The target is a YD repeat-containing protein from Rhodobacterales: MSNIWTCDGDAAGEQWMGLFNAAGISRVRKVDREFQWLETILMNPVRTERMIVPAPDPENITELLETGADTYDFTIEQPDGSFERYVGYDRLTGDTTVIDDVVLDNTAYAYDVVNEAGEIVRSREGRQFISRDLRIFLFGESWDKSTPENVFSALPVEFLELGEVGFFPNQPLYDCGATMSSYEVSQ

The starting design is a 92-residue minibinder: GVRLIIIKYKVEGDSEDDDEDLVNVDEDDISEDEFYVLFFASLLDFMVEFGMKKSPILEIGRQAEEVLKALNNEEALKEYKEVMKEVKELLQ

Folding the sequences together gives this model.
């Protein structure tokens, strides 16, 4: 399962995304309106990844939705201080999918992850979905480019909205300043 | 506004990509109803551990109970009420 929330005091269009596995929450990611991976908090143990800003070619959902394609080239600082460069693209296929009354645009993607030595350490491709309303990507199917027969599938099947009946548009739902579990607030 | 959106995935196969580290309910031998209990327990624990305000935590807990009631599984709802009791004690 995954979940999406917003915090008061974040810039317009910024969102937090949690991902859950068998051990509970595995990561929390802050994205901006264009779905740039601003910060990722990995769990068990707690460690952080940060995007190097500005990117040469940042992820741009606006460009994807307006033109049907978006290329990207950005770098993530790993917890150990090393860097990984993501170079790839997203493309609208022209198809839509309706899941649990949510209309999604179908996408195709591919990227390489390149280490500091210039070596490709991961090479992924697949198909995803994008929600125009939520401005997020949703999992679909993915595989390593070298072994395309080994398909991982994580298809969305249900959307639950908590707080829709008691939706709180003008009141803070979370004190997100404390969610980072560190002293960076005092720094 | 502010809202919480939960997306449930049907997972098949394994991924070596840490960004795709999702639970496969069928592989873990967990019923769907029990998975919702574990999910909401994990979510509430995260909210408490990372210092979210008490009022939002209690409201999400209340709405999660409504979701679990709709499943018509008395054992899952009973288990969830125990989770919520513990969460309320932590928030004191």
């Amino acid at each position: 399962m995954s979940n999406i929330w917003t915090c008061d005091g974040d810039a317009a269009g910024e969102q937090w995304m949690g991902l859950f596995n068998a051990a509970g929450i595995s990561r929390v990611r802050k994205v901006d309106r264009e779905f740039q991976w601003l910060e990722t908090i990995l769990m068990n143990p707690v460690r952080t990844e940060r995007m190097i800003v500005p990117a040469p070619d940042p992820e741009n959902i606006t460009e994807l939705l307006e033109t049907g394609a978006d290329t990207y080239d950005f770098t993530i600082e790993q917890p150990d201080g090393s860097f990984e460069r993501y170079v790839g693209y997203d493309r609208l296929t022209g198809d839509t999918t309706v899941i649990d009354d949510v209309v999604l645009d179908n996408t195709a993607y591919a990227y390489d992850v390149v280490n500091e030595a210039g070596e490709i350490v991961r090479s992924r491709e697949g198909r995803q979905f994008i929600s125009r309303d939520l401005r997020i990507f949703l999992f679909g199917e993915s595989w390593d480019k070298s072994t395309p027969e080994n398909v991982f599938s994580a298809l969305p099947v249900e959307f639950l909205e908590l707080g829709e009946v008691g939706f709180f548009p003008n009141q803070p739902l979370y004190d997100c300043g404390a969610t980072m579990s560190s002293y960076e607030v005092s720094q | 506004g502010v809202r919480l959106i939960i997306i449930k995935y049907k997972v098949e196969g394994d991924s070596e990509d840490d960004d795709e580290d999702l639970v496969n309910v069928d592989e873990d031998d967990i019923s769907e109803d029990e998975f919702y209990v574990l999910f909401f327990a994990s979510l509430l624990d995260f909210m408490v551990e990372f210092g979210m305000k008490k009022s939002p935590i209690l409201e999400i807990g209340r709405q999660a109970e409504e979701v679990l009631k709709a499943l018509n599984n008395e054992e899952a709802l009973k288990e969830y009420k125990e989770v919520m009791k513990e969460v309320k004690e932590l928030l004191q």

The site is mostly β-sheet. The binder's first strand pairs with target S2 and I4 on one side and with the target's S153 to L162 stretch on the other. An acidic binder loop then passes target R27, R29 and R124, while the binder's first helix covers hydrophobic target residues including M1, F20 and I25.

All structures and outcomes here are computed rather than measured, so real binding may differ. Each step makes a swap or two in the current lead, meaning the best design so far, and is judged against it.

## Step 1: Glutamine at position 6

I6->Q is predicted to be unfavorable for binding. Binder I6, in the pairing strand, rests against target L162. Glutamine keeps the backbone hydrogen bond to target L160 and adds a bond to N3, but it leaves L162 and the binder shifts. A polar amide may be a poor fit beside these leucines. The starting design remains the current lead.

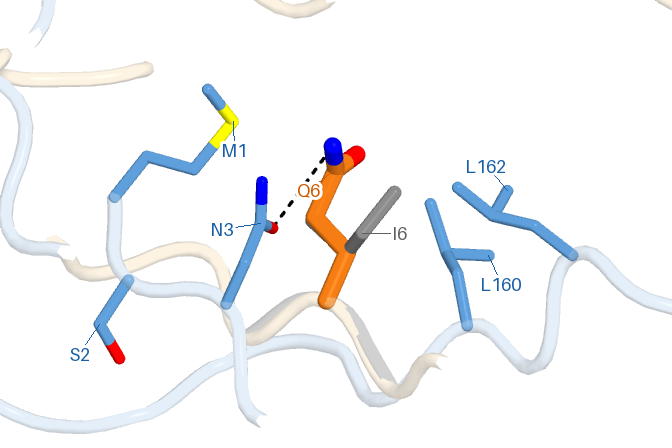
I6->Q, with the old side chain in gray, the new one in orange, and target residues including N3, L160 and L162 in blue. These views use one predicted model apiece and draw its polar contacts as dashes; a bond that most other predictions lack is treated as absent in the text.

## Step 2: Both ends of the strand

If I had to sum up the prediction for R3->K/E12->S in a word, it'd be neutral. Lysine preserves arginine's salt bridge to target E161. Binder position 12 holds target S153 through its backbone, which serine can do as well as glutamate. Neither swap is kept.

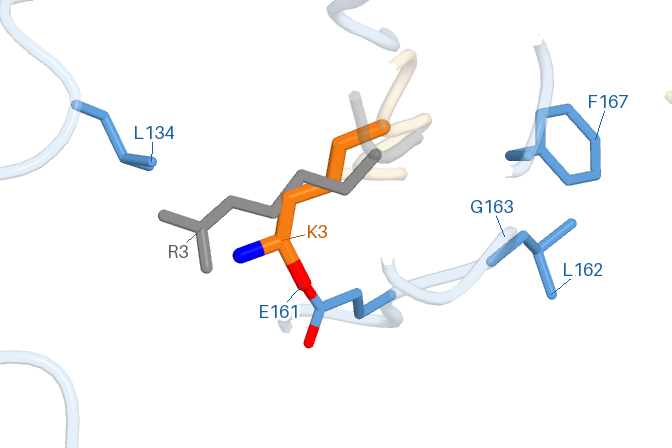
R3->K near target L134, E161 and L162.

## Step 3: Lysine at position 9

Per the model, Y9->K probably impairs recognition of the target. The binder's tyrosine lies against target F139, A154, L155 and P156 and hydrogen-bonds to the F139 backbone. Lysine retains only A154 and L155, suggesting that a flexible, charged chain fills this spot less well than a ring. The current lead stands.

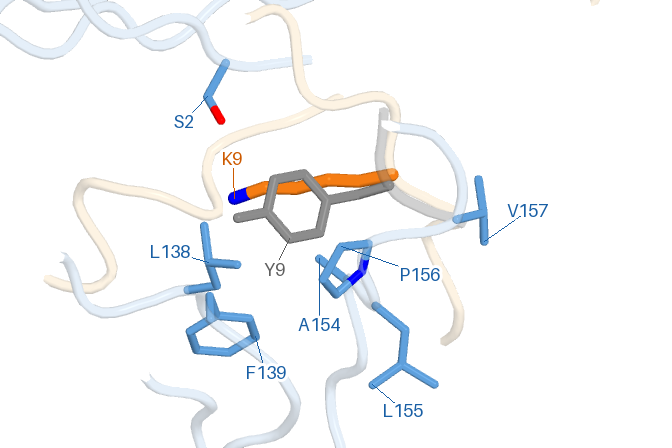
Y9->K among target F139, A154, L155 and P156.

## Step 4: A histidine and a shorter acid

What happens to predicted binding with L4->H/E20->D is that it stays put. In the strand, histidine keeps leucine's contacts with target N3, W5 and L162 and adds a hydrogen bond to N3. In the loop, aspartate loses target F139 but still pairs with R124 and bonds to S142, so the acid's polar role survives shortening. Both swaps are set aside.

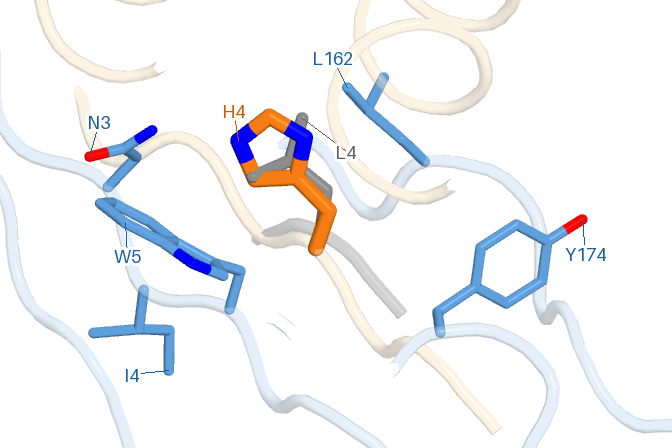
L4->H beside target N3, W5 and L162.

## Step 5: Positions 7 and 14

I7->V/D14->T on the modelled target: probable wash. Valine, a carbon shorter than isoleucine, maintains the backbone bond to target S2, still meets L138 and F159, and also touches P156. Binder position 14, in the loop, only grazes target F152 with either side chain. The current lead is unchanged.

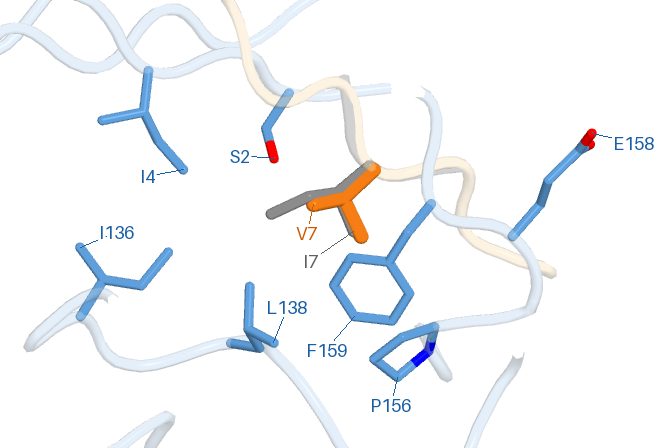
I7->V with target S2, L138, P156 and F159.

## Step 6: Leucine at position 3

The expected effect of R3->L on binding is neutral. Leucine gives up the salt bridge to target E161 and makes only glancing contact with the surface around it. That charge pair therefore seems dispensable in this design, though the current lead keeps its arginine.

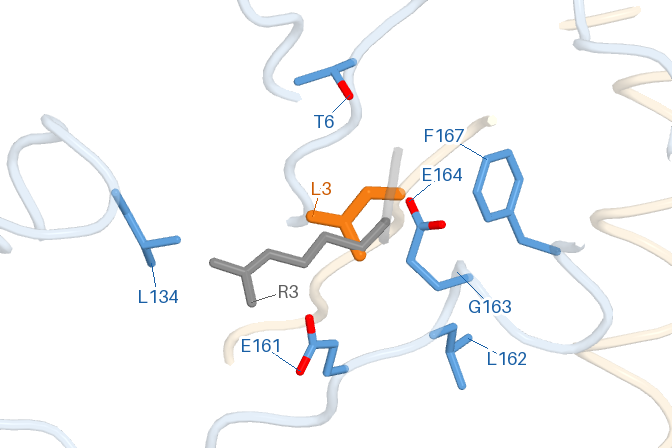
R3->L near target T6, E161 and E164.

## Step 7: The strand and the second helix

I6->V/E59->M is predicted to be neutral for binding. Valine keeps the backbone bond to target L160 but no longer reaches L162, while binder position 59 trades target F168 for F167. Glutamine at binder position 6 also lost L162, so its polarity or the accompanying shift may have mattered more than that contact. Neither swap carries forward.

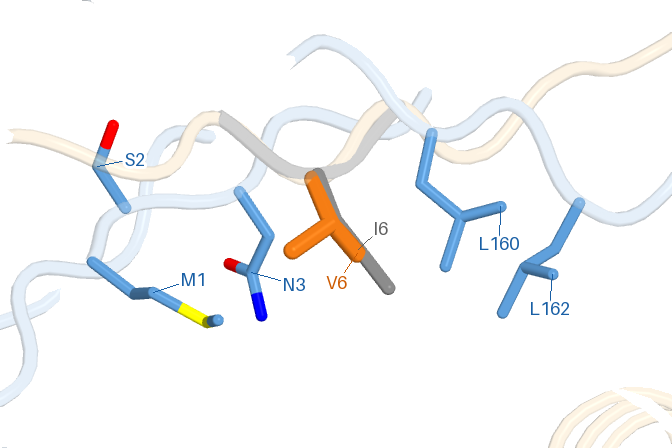
I6->V beside target N3, L160 and L162.

## Step 8: Phenylalanine at position 22

In a word, the forecast for L22->F is neutral. The ring in the binder's loop keeps leucine's contacts with target L19 and F139 and extends to F152 and A154. Meanwhile, binder Y9 and D17 lose hydrogen bonds to the target, which may offset the wider coverage. Leucine stays.

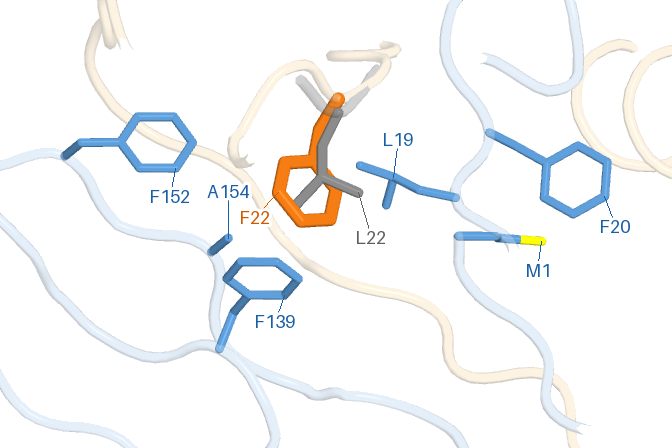
L22->F among target L19, F139, F152 and A154.

## Step 9: Positions 9 and 18

Per the model, Y9->H/D18->P probably enhances recognition of the target, and by a large margin. Histidine keeps a ring against target F139, A154 and P156, and exchanges tyrosine's hydrogen bond for bonds to target S2 and the A154 backbone. It thus links the target strands on either side.

In the loop, binder D18 hardly reached target R27, whereas proline rests against it, makes a backbone hydrogen bond and may stiffen the chain. Binder G1 and R3 also gain backbone bonds to target D8 and T6. The credit can't be divided between the swaps, and both enter the current lead.

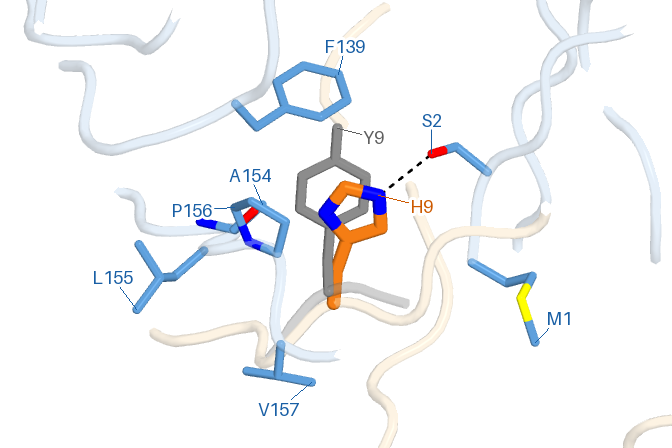
Y9->H with target M1, S2, F139, A154 and P156.

## Step 10: Phenylalanine at position 4

With L4->F, predicted binding goes down sharply. Phenylalanine retains target N3 and L162 and adds W5, but binder G1 loses its backbone pairing with target D8, and binder M52 leaves target W16. Histidine was tolerated here in an earlier paired swap, so the trouble may be a larger ring displacing its neighbors. The swap is dropped.

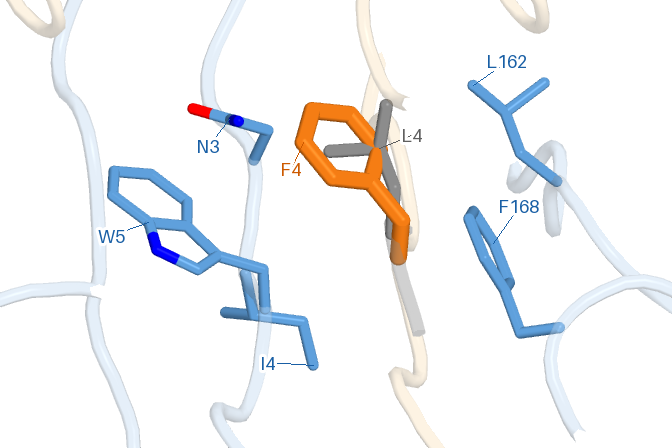
L4->F beside target N3, W5 and L162.

## Step 11: A serine and a tryptophan

R3->S/E49->W on the modelled target: probable impairment. Serine hydrogen-bonds to target E161 but lacks arginine's backbone pairing with T6 and contact with V165. In the first helix, tryptophan extends from target V46 to I41, M43 and Y183. Binder G1 also lets go of target D8, so a loosened strand end may outweigh the added surface. Either swap could be responsible, and neither is kept.

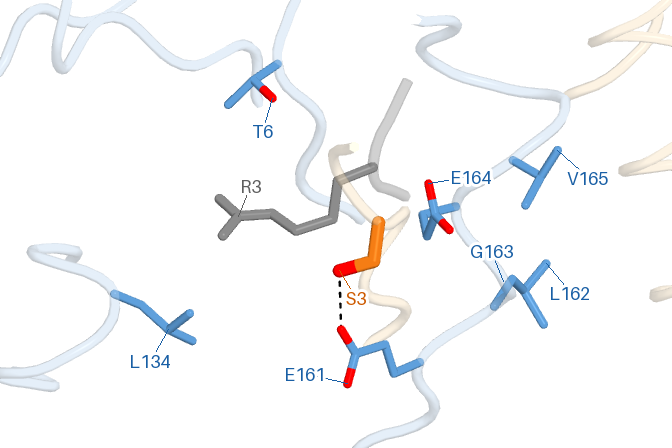
R3->S near target T6, E161 and V165.

## Step 12: Phenylalanine at position 2

The computed effect of V2->F on binding is strongly negative. Valine sits against target Y174, while phenylalanine meets W5 and C176 instead. Backbone bonds vanish between binder G1 and target D8 and between binder V23 and target M1. As at binder position 4, extra bulk seems to disturb the pairing. The current lead keeps valine.

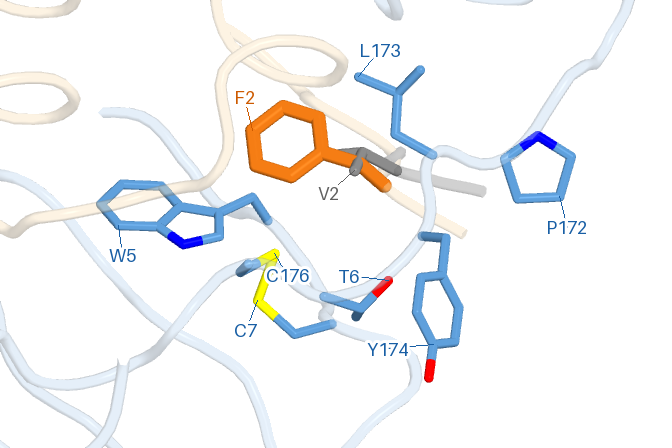
V2->F among target W5, Y174 and C176.

## Step 13: Two charged loop residues

E20->L/K53->F is predicted to be highly unfavorable for binding. Leucine touches target F139 and F152 but cannot make glutamate's salt bridge to R124 or its hydrogen bond to S142. Phenylalanine stays beside target D175 without lysine's complementary charge. Each swap deprives a charged target residue of its partner, a plausible cost, though their shares are unknown. Both are discarded.

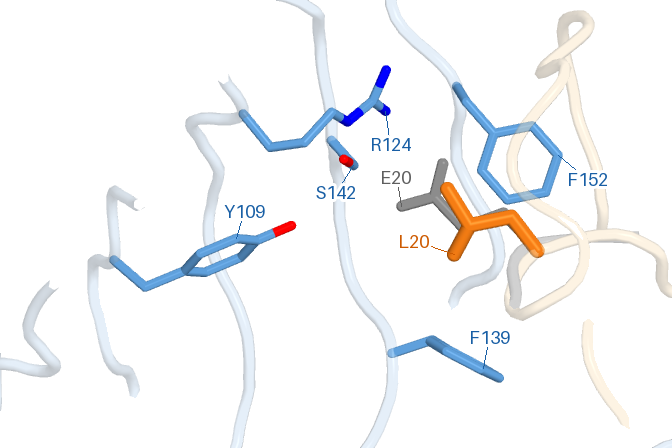
E20->L with target R124, F139, S142 and F152.

## Step 14: Around the start of the second helix

If I had to sum up the prediction for M52->F/P56->D in a word, it'd be better. Phenylalanine keeps methionine's contacts with target W5 and W16 and exchanges C176 for C7. An aromatic ring plausibly suits those tryptophans. Aspartate also moves from target C176 to C7 and hydrogen-bonds to the backbone of target D8, despite the nearby like charge. The two swaps join the current lead together.

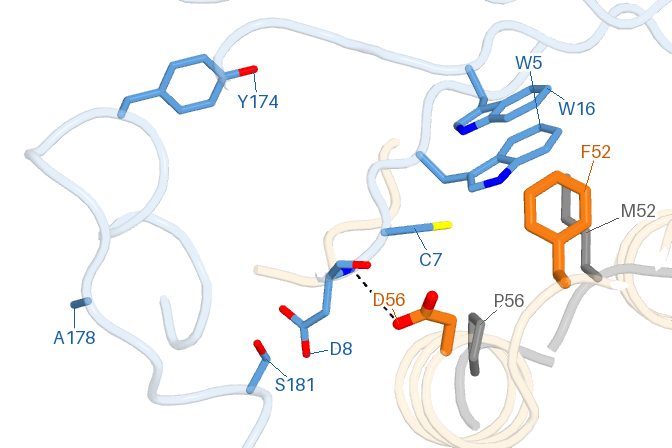
M52->F/P56->D beside target W5, C7, D8 and W16.

## Step 15: Positions 5 and 14

Per the model, I5->Q/D14->A probably leaves recognition of the target intact. Glutamine preserves the strand's pairing with target I4 and its contact with L134, and it trades contact with E161 for a hydrogen bond to the L160 backbone. Alanine, like aspartate, merely skims target F152. Neither is adopted.

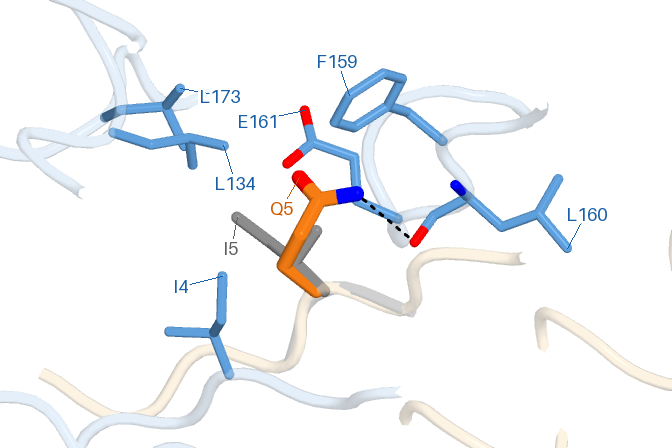
I5->Q near target I4, L134, L160 and E161.

## Step 16: Methionine at position 39

What happens to predicted binding with F39->M is that it goes up. This first-helix position still touches target M1 and F20, though no longer G24. One turn away, binder F35 gains contact with target F20 and N21. A flexible side chain may let the helix settle more comfortably, but contacts are lost elsewhere too, so the cause is uncertain. The current lead takes the methionine.

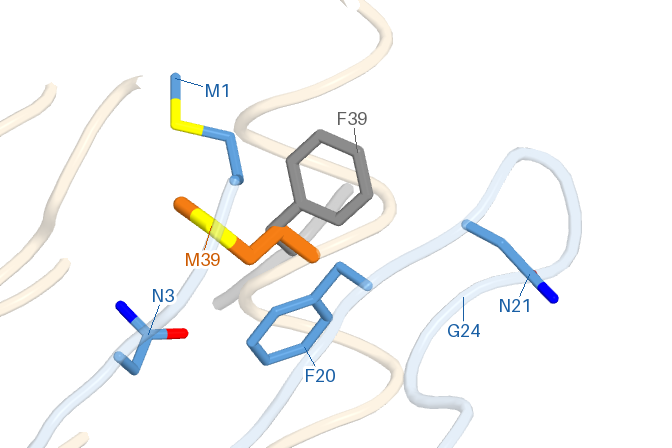
F39->M with target M1, F20, N21 and G24.

## Step 17: An arginine and a proline

K8->R/D56->P on the modelled target: probable wash. Arginine keeps the backbone bonds to target V157 and E158 and forms a salt bridge with E158. Proline gives up the bond to target D8 but touches Y174 and C176 as well as C7. Restoring it at no apparent cost hints that binder F52 drove the gain in step 14, although arginine could be masking a loss. The current lead stands.

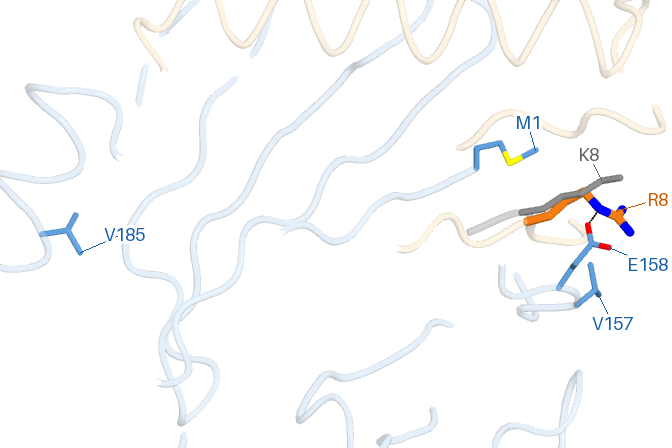
K8->R beside target M1, V157 and E158.

## Step 18: An asparagine and an aspartate

The expected effect of K8->N/F52->D on binding is negative. Asparagine maintains the strand pairing and hydrogen-bonds to target E158, but loses lysine's packing against M1, V157 and E158. Aspartate makes no lasting target contact where phenylalanine met W5, C7 and W16. Vacating that hydrophobic patch is a likely cost, though the pair doesn't isolate it. Neither swap is kept.

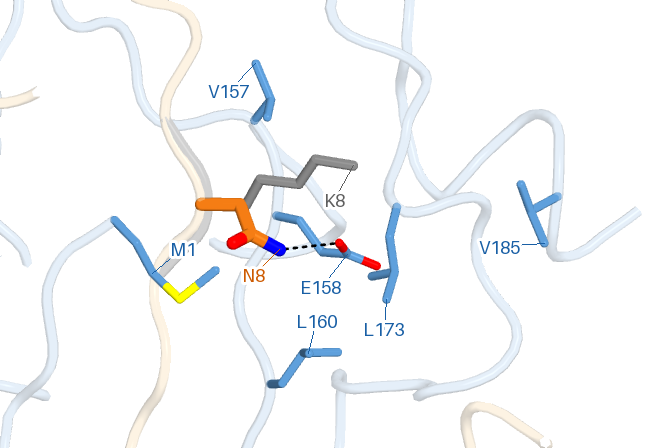
K8->N near target M1, V157 and E158.

## The resulting design

The best design is the lead from step 16, which carries Y9->H/D18->P/F39->M/M52->F/P56->D. It is predicted to bind far better than the start, with a confidently modelled interface.

Its sequence is: GVRLIIIKHKVEGDSEDPDEDLVNVDEDDISEDEFYVLMFASLLDFMVEFGFKKSDILEIGRQAEEVLKALNNEEALKEYKEVMKEVKELLQ

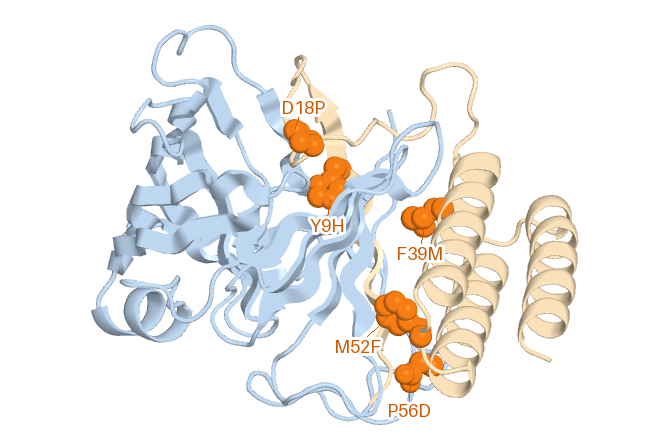
The whole final complex, with the target in pale blue, the binder in pale orange and the side chains that differ from the start as orange spheres.

## What this target wants

The predictions favor a binder strand, running from position 3 to 12, that pairs with the target's backbone on both sides. Binder position 6 suits a branched hydrophobe, isoleucine or valine. Position 9 suits a ring, with histidine doing best when accompanied by proline at 18. Positions 3, 5 and 12, and loop position 14, are more forgiving in variants that keep their backbone bonds to the target or have none to lose.

Beyond the strand, the predictions favor an acid at binder position 20 facing target R124, and lysine at 53 facing target D175, though those charges were only removed together. They also prefer methionine to phenylalanine at binder position 39, over target M1 and F20, and probably phenylalanine at 52, against target W5 and W16.

The binder changes to avoid are phenylalanine at 2 or 4, glutamine at 6, lysine at 9 and, less certainly, an acid at 52 or hydrophobes in place of the loop salt bridges. Added bulk deserves particular caution near the binder's N-terminus, where new side-chain contacts came with lost backbone pairing and much weaker predicted binding.